Student: How does a binder grip a helical surface where charged side chains, many of them arginines, lie among hydrophobic ones?

Tutor: It has to cover the nonpolar patches while leaving the charges with partners or water. Our target is the bacterial large ribosomal subunit protein uL29, and the binder is a nanobody. Every structure and binding effect here is a computational prediction, with no experimental measurement behind it.

Student: The target sequence is: MKAKEWRDLDLAEVETKVEQLRSELFTARIRKDTGQLENTAKLRTLRRDIARAETILREQRVSRSERQGAGE

The starting nanobody, numbered sequentially along its chain, is: QVQLVESGGGLVQAGGSLRLSCVVSGSFSSIYELGWYRQAPGKQRELVAAINDGGITNYVDSVKGRFTISKDNAKKTVYLQMNSLKPEDTADYFCNLFLLLEPEYDVWGQGTQVTVSS

Predicted structure:
């Protein structure tokens, strides 16, 4: 998923998808360590997608914190 | 330049508990997973538990309900609380930093030995 596509999702949707991808990453790491993961391209794709999504989440959380902090 | 140092291993009776610590030094990107692996003699190293930068944890089935991974961001330390230890938990335990923005860079500690006697 491209960075623009991530930014079109609301915060809760991105958080849910990231949790799913990080769970998939955990499973893929186990399978790689036991020689049961078919290819390293899956790990590379998961790392890239998670990195993009986490970057977007941080941008959205910063924007949200700035708006909420204005009322203090 | 990132270094991981494990401590807290030792000899313990079956049913006992240990808390492992891993101190992380150096600078690294903010999108990561910290984890514990273990390796018994003659066996492959296996991932046991992981905690990400957002605090979300994952465990392999064999340790669920017995082991708890946690972190203290201020101390740059990750912990593995191991309860209800079994002889099959005997292994070298390694701390691992898995960086998502640097796909060619995994950092490992030197390990701490856990021995569980029956």
């Amino acid at each position: 998923m491209k960075a623009k596509e991530w930014r079109d999702l609301d915060l809760a949707e991105v958080e849910t998808k990231v949790e799913q991808l990080r769970s998939e990453l955990f499973t893929a790491r186990i399978r790689k360590d036991t020689g049961q993961l078919e290819n390293t391209a899956k790990l590379r794709t998961l790392r890239r997608d998670i990195a993009r999504a986490e970057t977007i989440l941080r941008e959205q959380r910063v924007s949200r914190s700035e708006r909420q902090g204005a009322g203090e | 330049q990132v270094q991981l140092v494990e401590s807290g291993g030792g000899l313990v009776q079956a049913g006992g508990s240990l808390r492992l610590s891993c101190v992380v030094s150096g600078s690294f990107s903010s999108i990561y997973e910290l984890g514990w692996y273990r390796q018994a003699p003659g066996k492959q190293r296996e991932l046991v538990a992981a905690i990400n930068d957002g605090g979300i944890t994952n465990y392999v089935d064999s340790v669920k309900g017995r082991f708890t991974i946690s972190k203290d961001n201020a101390k740059k330390t990750v912990y593995l609380q191991m309860n209800s230890l079994k002889p099959e938990d005997t292994a070298d335990y390694f701390c691992n930093l898995f960086l998502l923005l640097e796909p060619e860079y995994d950092v490992w500690g030197q390990g701490t030995q856990v021995t569980v006697s029956s």

Tutor: That is our initial template. Each trial is compared with the template, and an improvement replaces it. Substitutions are always in the binder, mostly in its binding loops, CDR1, CDR2 and CDR3.

Student: N52 in CDR2 rests on target R22, and F98 in CDR3 lies against target L25, R29 and R47. Does N52S/F98E give better affinity?

Tutor: Yes, far better predicted affinity, so it becomes the template. S52 still touches R22, while E98 forms salt bridges with R29 and R47. Binder I56 gains target V18 and E19, though binder D106 loses its bridge to R47. An acid plausibly suits two arginines better than a ring does, but neither substitution is tested alone.

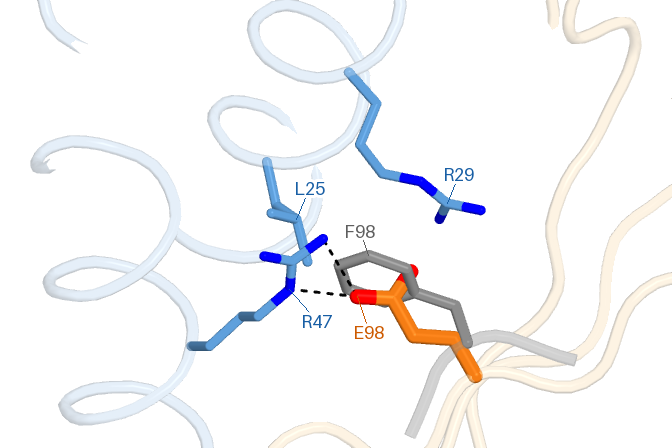
F98E beside target L25, R29 and R47, with the old side chain gray, the new one orange and target residues blue. Only one of the repeated predictions is pictured each time, with dashes for its possible hydrogen bonds; the discussion ignores those that don't recur across predictions.

Student: D53 in CDR2 bridges target R22 and R58, near the like-charged E54, and L100 in CDR3 touches target R47 and I50. Does D53M/L100F bind less well?

Tutor: Yes, far less well in the prediction, with no reliable binding position. Methionine gives up the salt bridges, and phenylalanine may crowd the helix.

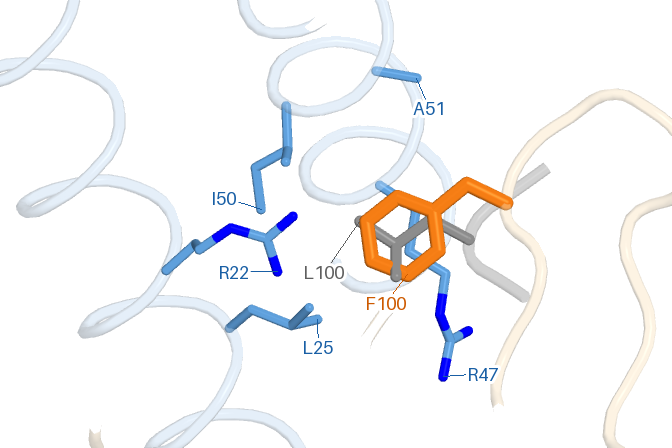
L100F with target R47, I50 and A51.

Student: With those same contacts at stake, how does D53E/L100R affect the bound state?

Tutor: It is predicted to be strongly destabilised, and no convincing complex emerges. E53 preserves the charge, so I suspect the arginine, placed near target R47.

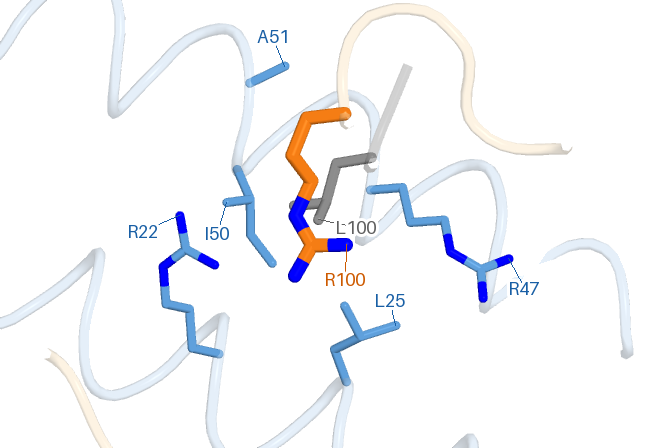
L100R near target R47, I50 and A51.

Student: S29 in CDR1 grazes target R58, and I56 in CDR2 covers target V18, E19 and R22. Does binding survive S29R/I56V intact?

Tutor: Yes, predicted binding is about unchanged, and the template stays. R29 of the binder finds no lasting partner. V56 keeps E19 and R22 but loses V18, suggesting that contact is dispensable.

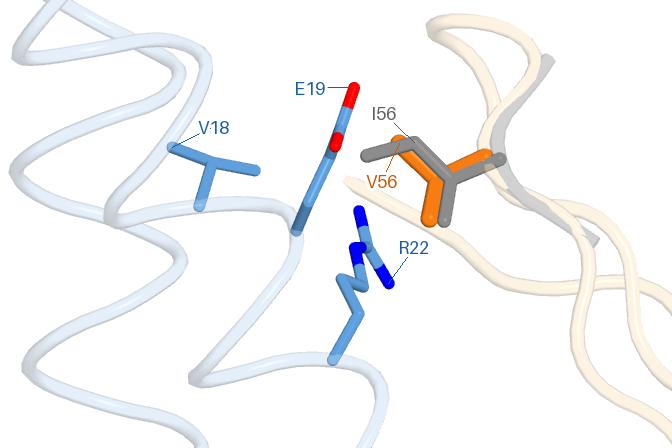
I56V with target V18, E19 and R22.

Student: S30 in CDR1 only brushes target R58, as Y59 in CDR2 does target F26. Does S30D/Y59F compromise binding?

Tutor: No, it roughly matches the template in the prediction and is not kept. D30 gains a salt bridge and a backbone hydrogen bond with R58, while F59 remains marginal. An exposed salt bridge may barely repay the water it displaces.

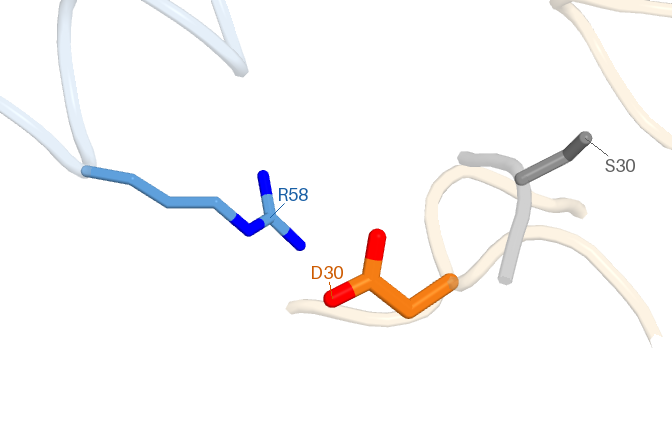
S30D beside target R58.

Student: Y32 in CDR1 has a backbone hydrogen bond with target R22, and N58 in CDR2 touches target S23 and F26. In CDR3, N96 skims target R29, and E98 bridges R29 and R47. Does Y32V/N58Q/N96Y/E98K make a weaker binder?

Tutor: Yes, a far weaker one, by prediction, and it shifts on the target. V32 meets L25, Q58 meets F26 and I30, and Y96 hydrogen-bonds to R29. But K98 puts a positive charge beside R29, and binder E33 loses its bridge to R22. The charge reversal is the likeliest cause.

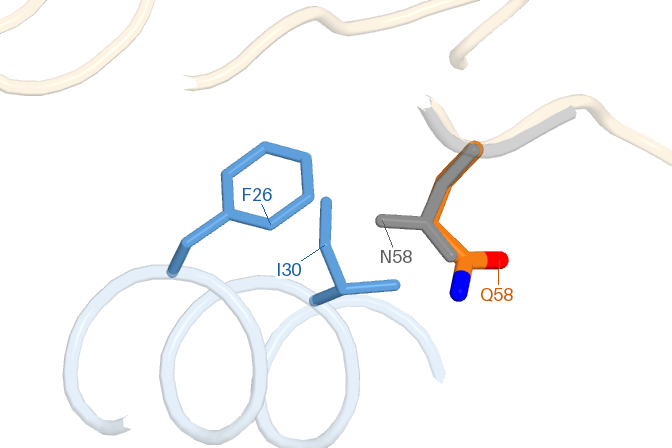
N58Q with target F26 and I30, the old binder laid onto the new pose.

Student: In CDR2, A50 sits on target F26, Y59 grazes it, and I56 covers V18, E19 and R22. L101 in CDR3 touches target A51. Does A50K/I56V/Y59R/L101I improve affinity?

Tutor: No, predicted affinity is far poorer, with no dependable placement. I56V was tolerated earlier, so suspicion falls elsewhere, especially on a long, charged lysine where alanine fits against F26.

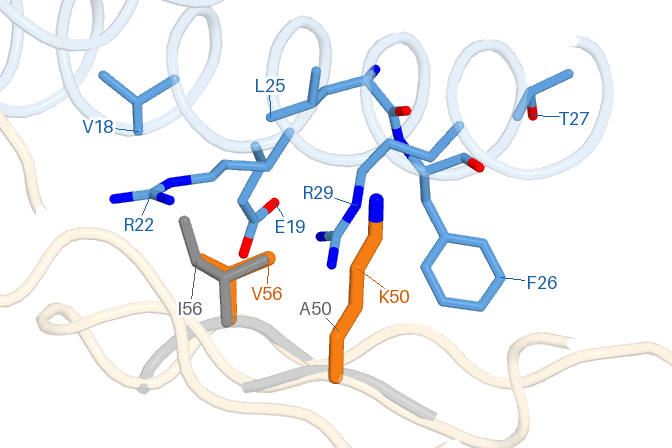
I56V and A50K near target V18, R22 and F26, the variant laid onto the earlier design's pose.

Student: N58 lies against target S23 and F26, and L100 against R47 and I50. Does N58R/L100Q bind less well?

Tutor: Yes, the modelled binding is far worse and its geometry uncertain. Adding positive charge to face this surface could hurt, as could making a hydrophobic contact polar.

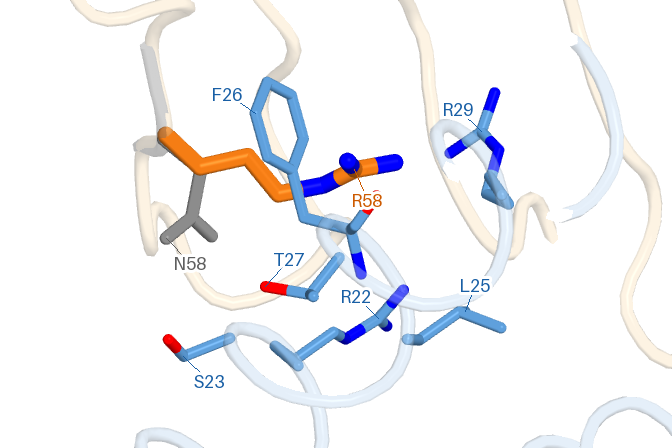
N58R near target S23 and F26, the variant laid onto the earlier design's pose.

Student: Y32 has its backbone bond with target R22, while D106 in CDR3 now has no steady partner. What does Y32F/D106S do to the bound state?

Tutor: It is predicted to be stabilised, giving a new template. F32 keeps that bond and nestles against target R22, L25, R47 and I50, while S106 stays unengaged. Binder L99 and L100 gain backbone hydrogen bonds with R47, though I31 loses target A51 and E54, and framework Y37 loses its bond to R29. Shedding the hydroxyl may let the ring settle among nonpolar atoms, but D106S could contribute.

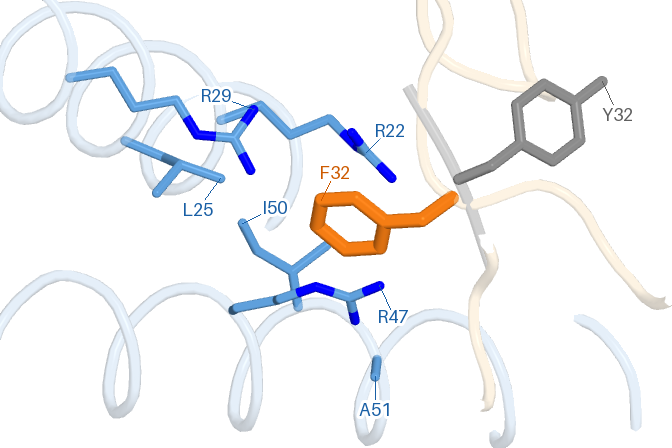
Y32F with target R22, L25, R47 and I50.

Student: In this template S30 brushes target R58, E102 in CDR3 brushes target R47, and D53 and L101 lack steady contacts. Does binding survive S30D/D53E/L101H/E102D?

Tutor: Yes, and it is predicted to improve, so all four are carried forward. D30 forms a salt bridge with R58, and the longer E53 reaches the same arginine. H101 only grazes target T55, and D102 R47. Surrounding R58 with acids may help, although S30D brought no gain when paired with Y59F.

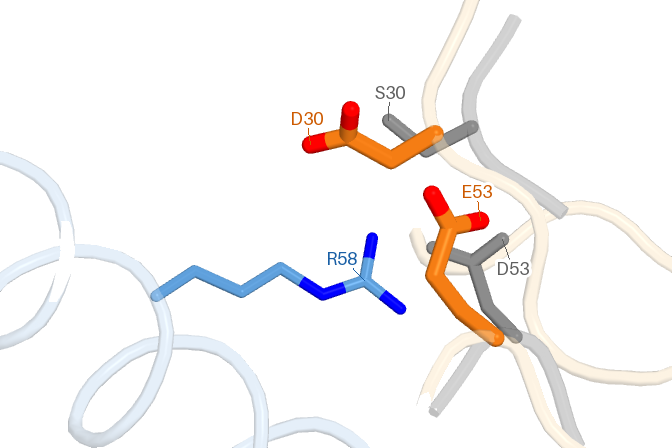
S30D and D53E around target R58.

Student: D30 bridges target R58, and its neighbour I31 has a backbone bond with it. N58 touches target F26, and P103 in CDR3 touches R47. Does D30E/I31D/N58F/P103W compromise binding?

Tutor: Yes, severely in the prediction, leaving no trustworthy pose. Two new rings may not fit, and losing proline may loosen CDR3, but the causes cannot be separated.

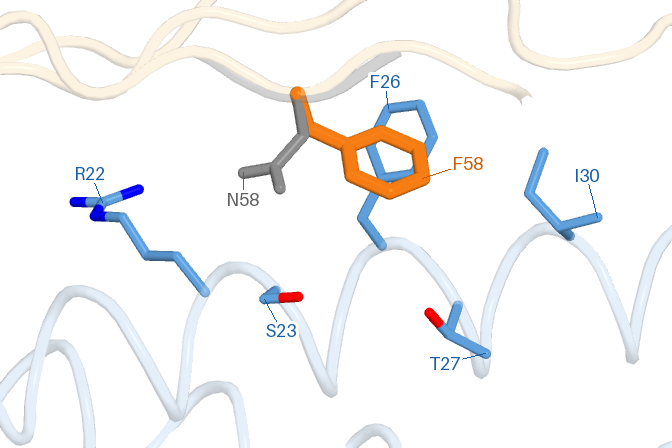
N58F near target S23, F26 and I30, the variant laid onto the earlier design's pose.

Student: F32 sits among target R22, L25, R47 and I50, and S52 touches R22. Is F32Y/S52Y a weaker binder?

Tutor: Yes, it is predicted to be far weaker, with no settled docking. Earlier templates accommodate Y32, so crowding by Y52 beside R22 seems the larger problem.

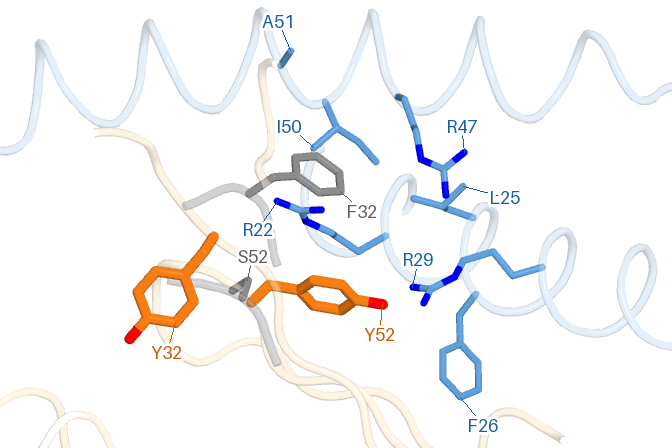
F32Y and S52Y near target R22, L25 and I50.

Student: Take F32 again, with A50 on target F26 and I56 on V18, E19 and R22. L100 now contacts target A51, E54 and R58, with a backbone bond to R47. Does F32R/A50W/I56T/L100Y raise affinity?

Tutor: No, computed affinity is far poorer, and the binder cannot be placed with confidence. R32 would sit between target arginines, while W50 and Y100 add bulk at close contacts. Any of these could be responsible.

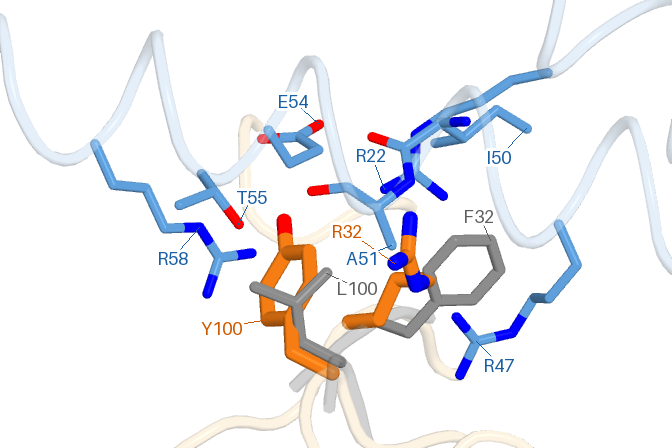
F32R and L100Y near target R22, R47 and E54, the variant laid onto the earlier design's pose.

Student: In CDR3, H101 just reaches target T55, and Y105 has no consistent contact. Does H101Y/Y105F bind less well?

Tutor: Yes, far less well, as modelled. Y101 gains target A51, L100 gains I50, and F105 stays clear. However, F32 loses R22 and L25. That loss may matter, but the local contacts do not explain why it happens.

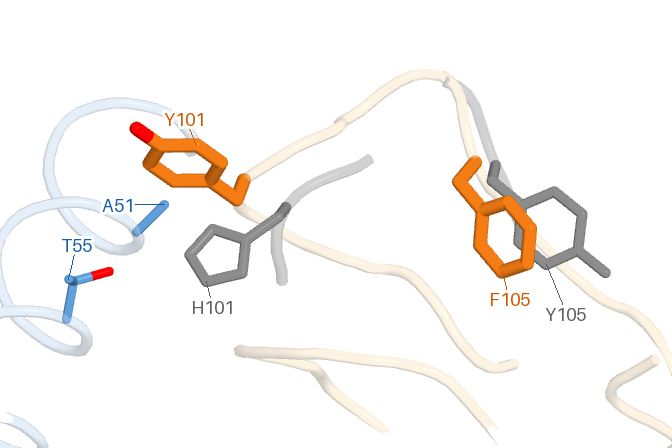
H101Y and Y105F with target A51 and T55.

Student: I31 has its backbone bond with target R58, and I56 covers V18, E19 and R22. How does I31W/I56E affect the bound state?

Tutor: It is predicted to be greatly destabilised, with the binder lying differently. W31 moves onto R22, while E56 hydrogen-bonds to S23 and touches F26. In the old position, glutamate would face the like-charged E19, which may drive the move, as may tryptophan's bulk.

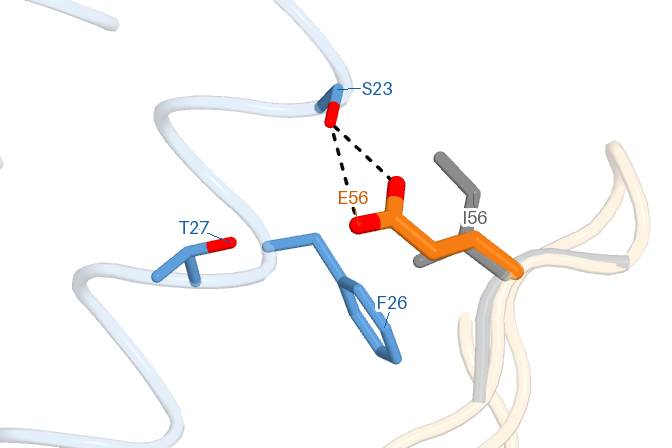
I56E with target S23 and F26, the old binder laid onto the new pose.

Student: D30 bridges target R58, S52 touches R22, E98 bridges R29 and R47, and P103 rests on R47. Does binding survive D30E/S52W/E98D/P103D?

Tutor: No, it is predicted to weaken sharply, without a credible complex. Tryptophan may crowd R22, as suspected for tyrosine, and the shorter D98 may not span both arginines.

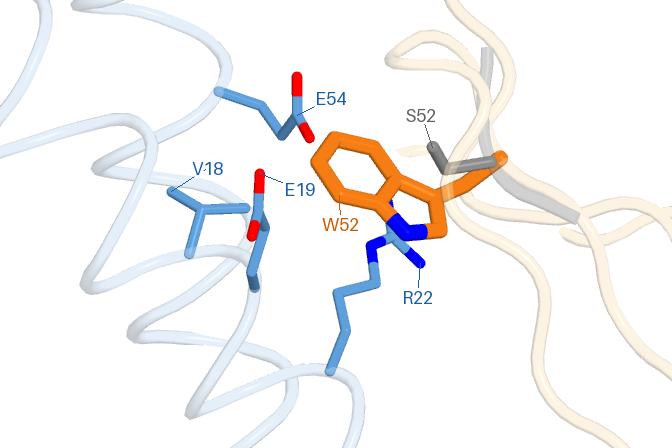
S52W near target V18, E19 and R22.

Student: Which design comes out best?

Tutor: The template carrying S30D/Y32F/N52S/D53E/F98E/L101H/E102D/D106S. It is predicted to bind far better than the start, with moderate confidence in its interface.

Its sequence is: QVQLVESGGGLVQAGGSLRLSCVVSGSFSDIFELGWYRQAPGKQRELVAAISEGGITNYVDSVKGRFTISKDNAKKTVYLQMNSLKPEDTADYFCNLELLHDPEYSVWGQGTQVTVSS

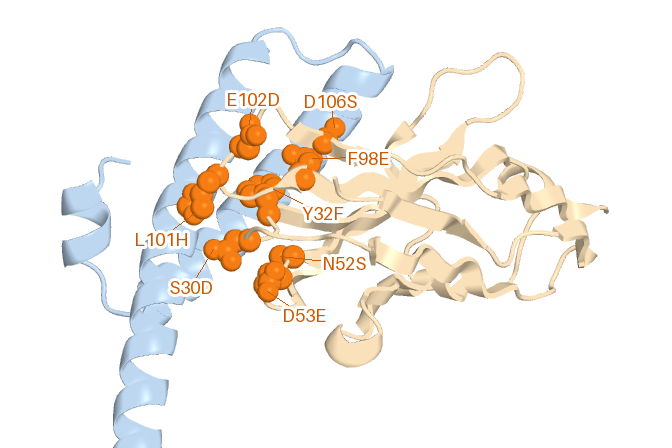
The final complex, with the target pale blue, the binder pale orange and side chains that differ from the start as orange spheres.

Student: What does this target want from a binder?

Tutor: The predictions favor acids facing its arginines: binder E98 between R29 and R47, E33 between R22 and R29, and D30 and E53 at R58. They favor phenylalanine at binder position 32 against target L25 and I50, and leucine at 100, with the CDR3 backbone bonded to R47. Small A50 and S52 fit against target F26 and R22, and isoleucine or valine suits position 56. Framework L47 and V60 help cover the target's F26 and I30 patch.

They disfavor positive charges at binder positions 32, 50, 58, 98 and 100, large rings at 50, 52 and 100, and an acid at 56. Since every trial combines substitutions, these preferences are inferences about individual positions.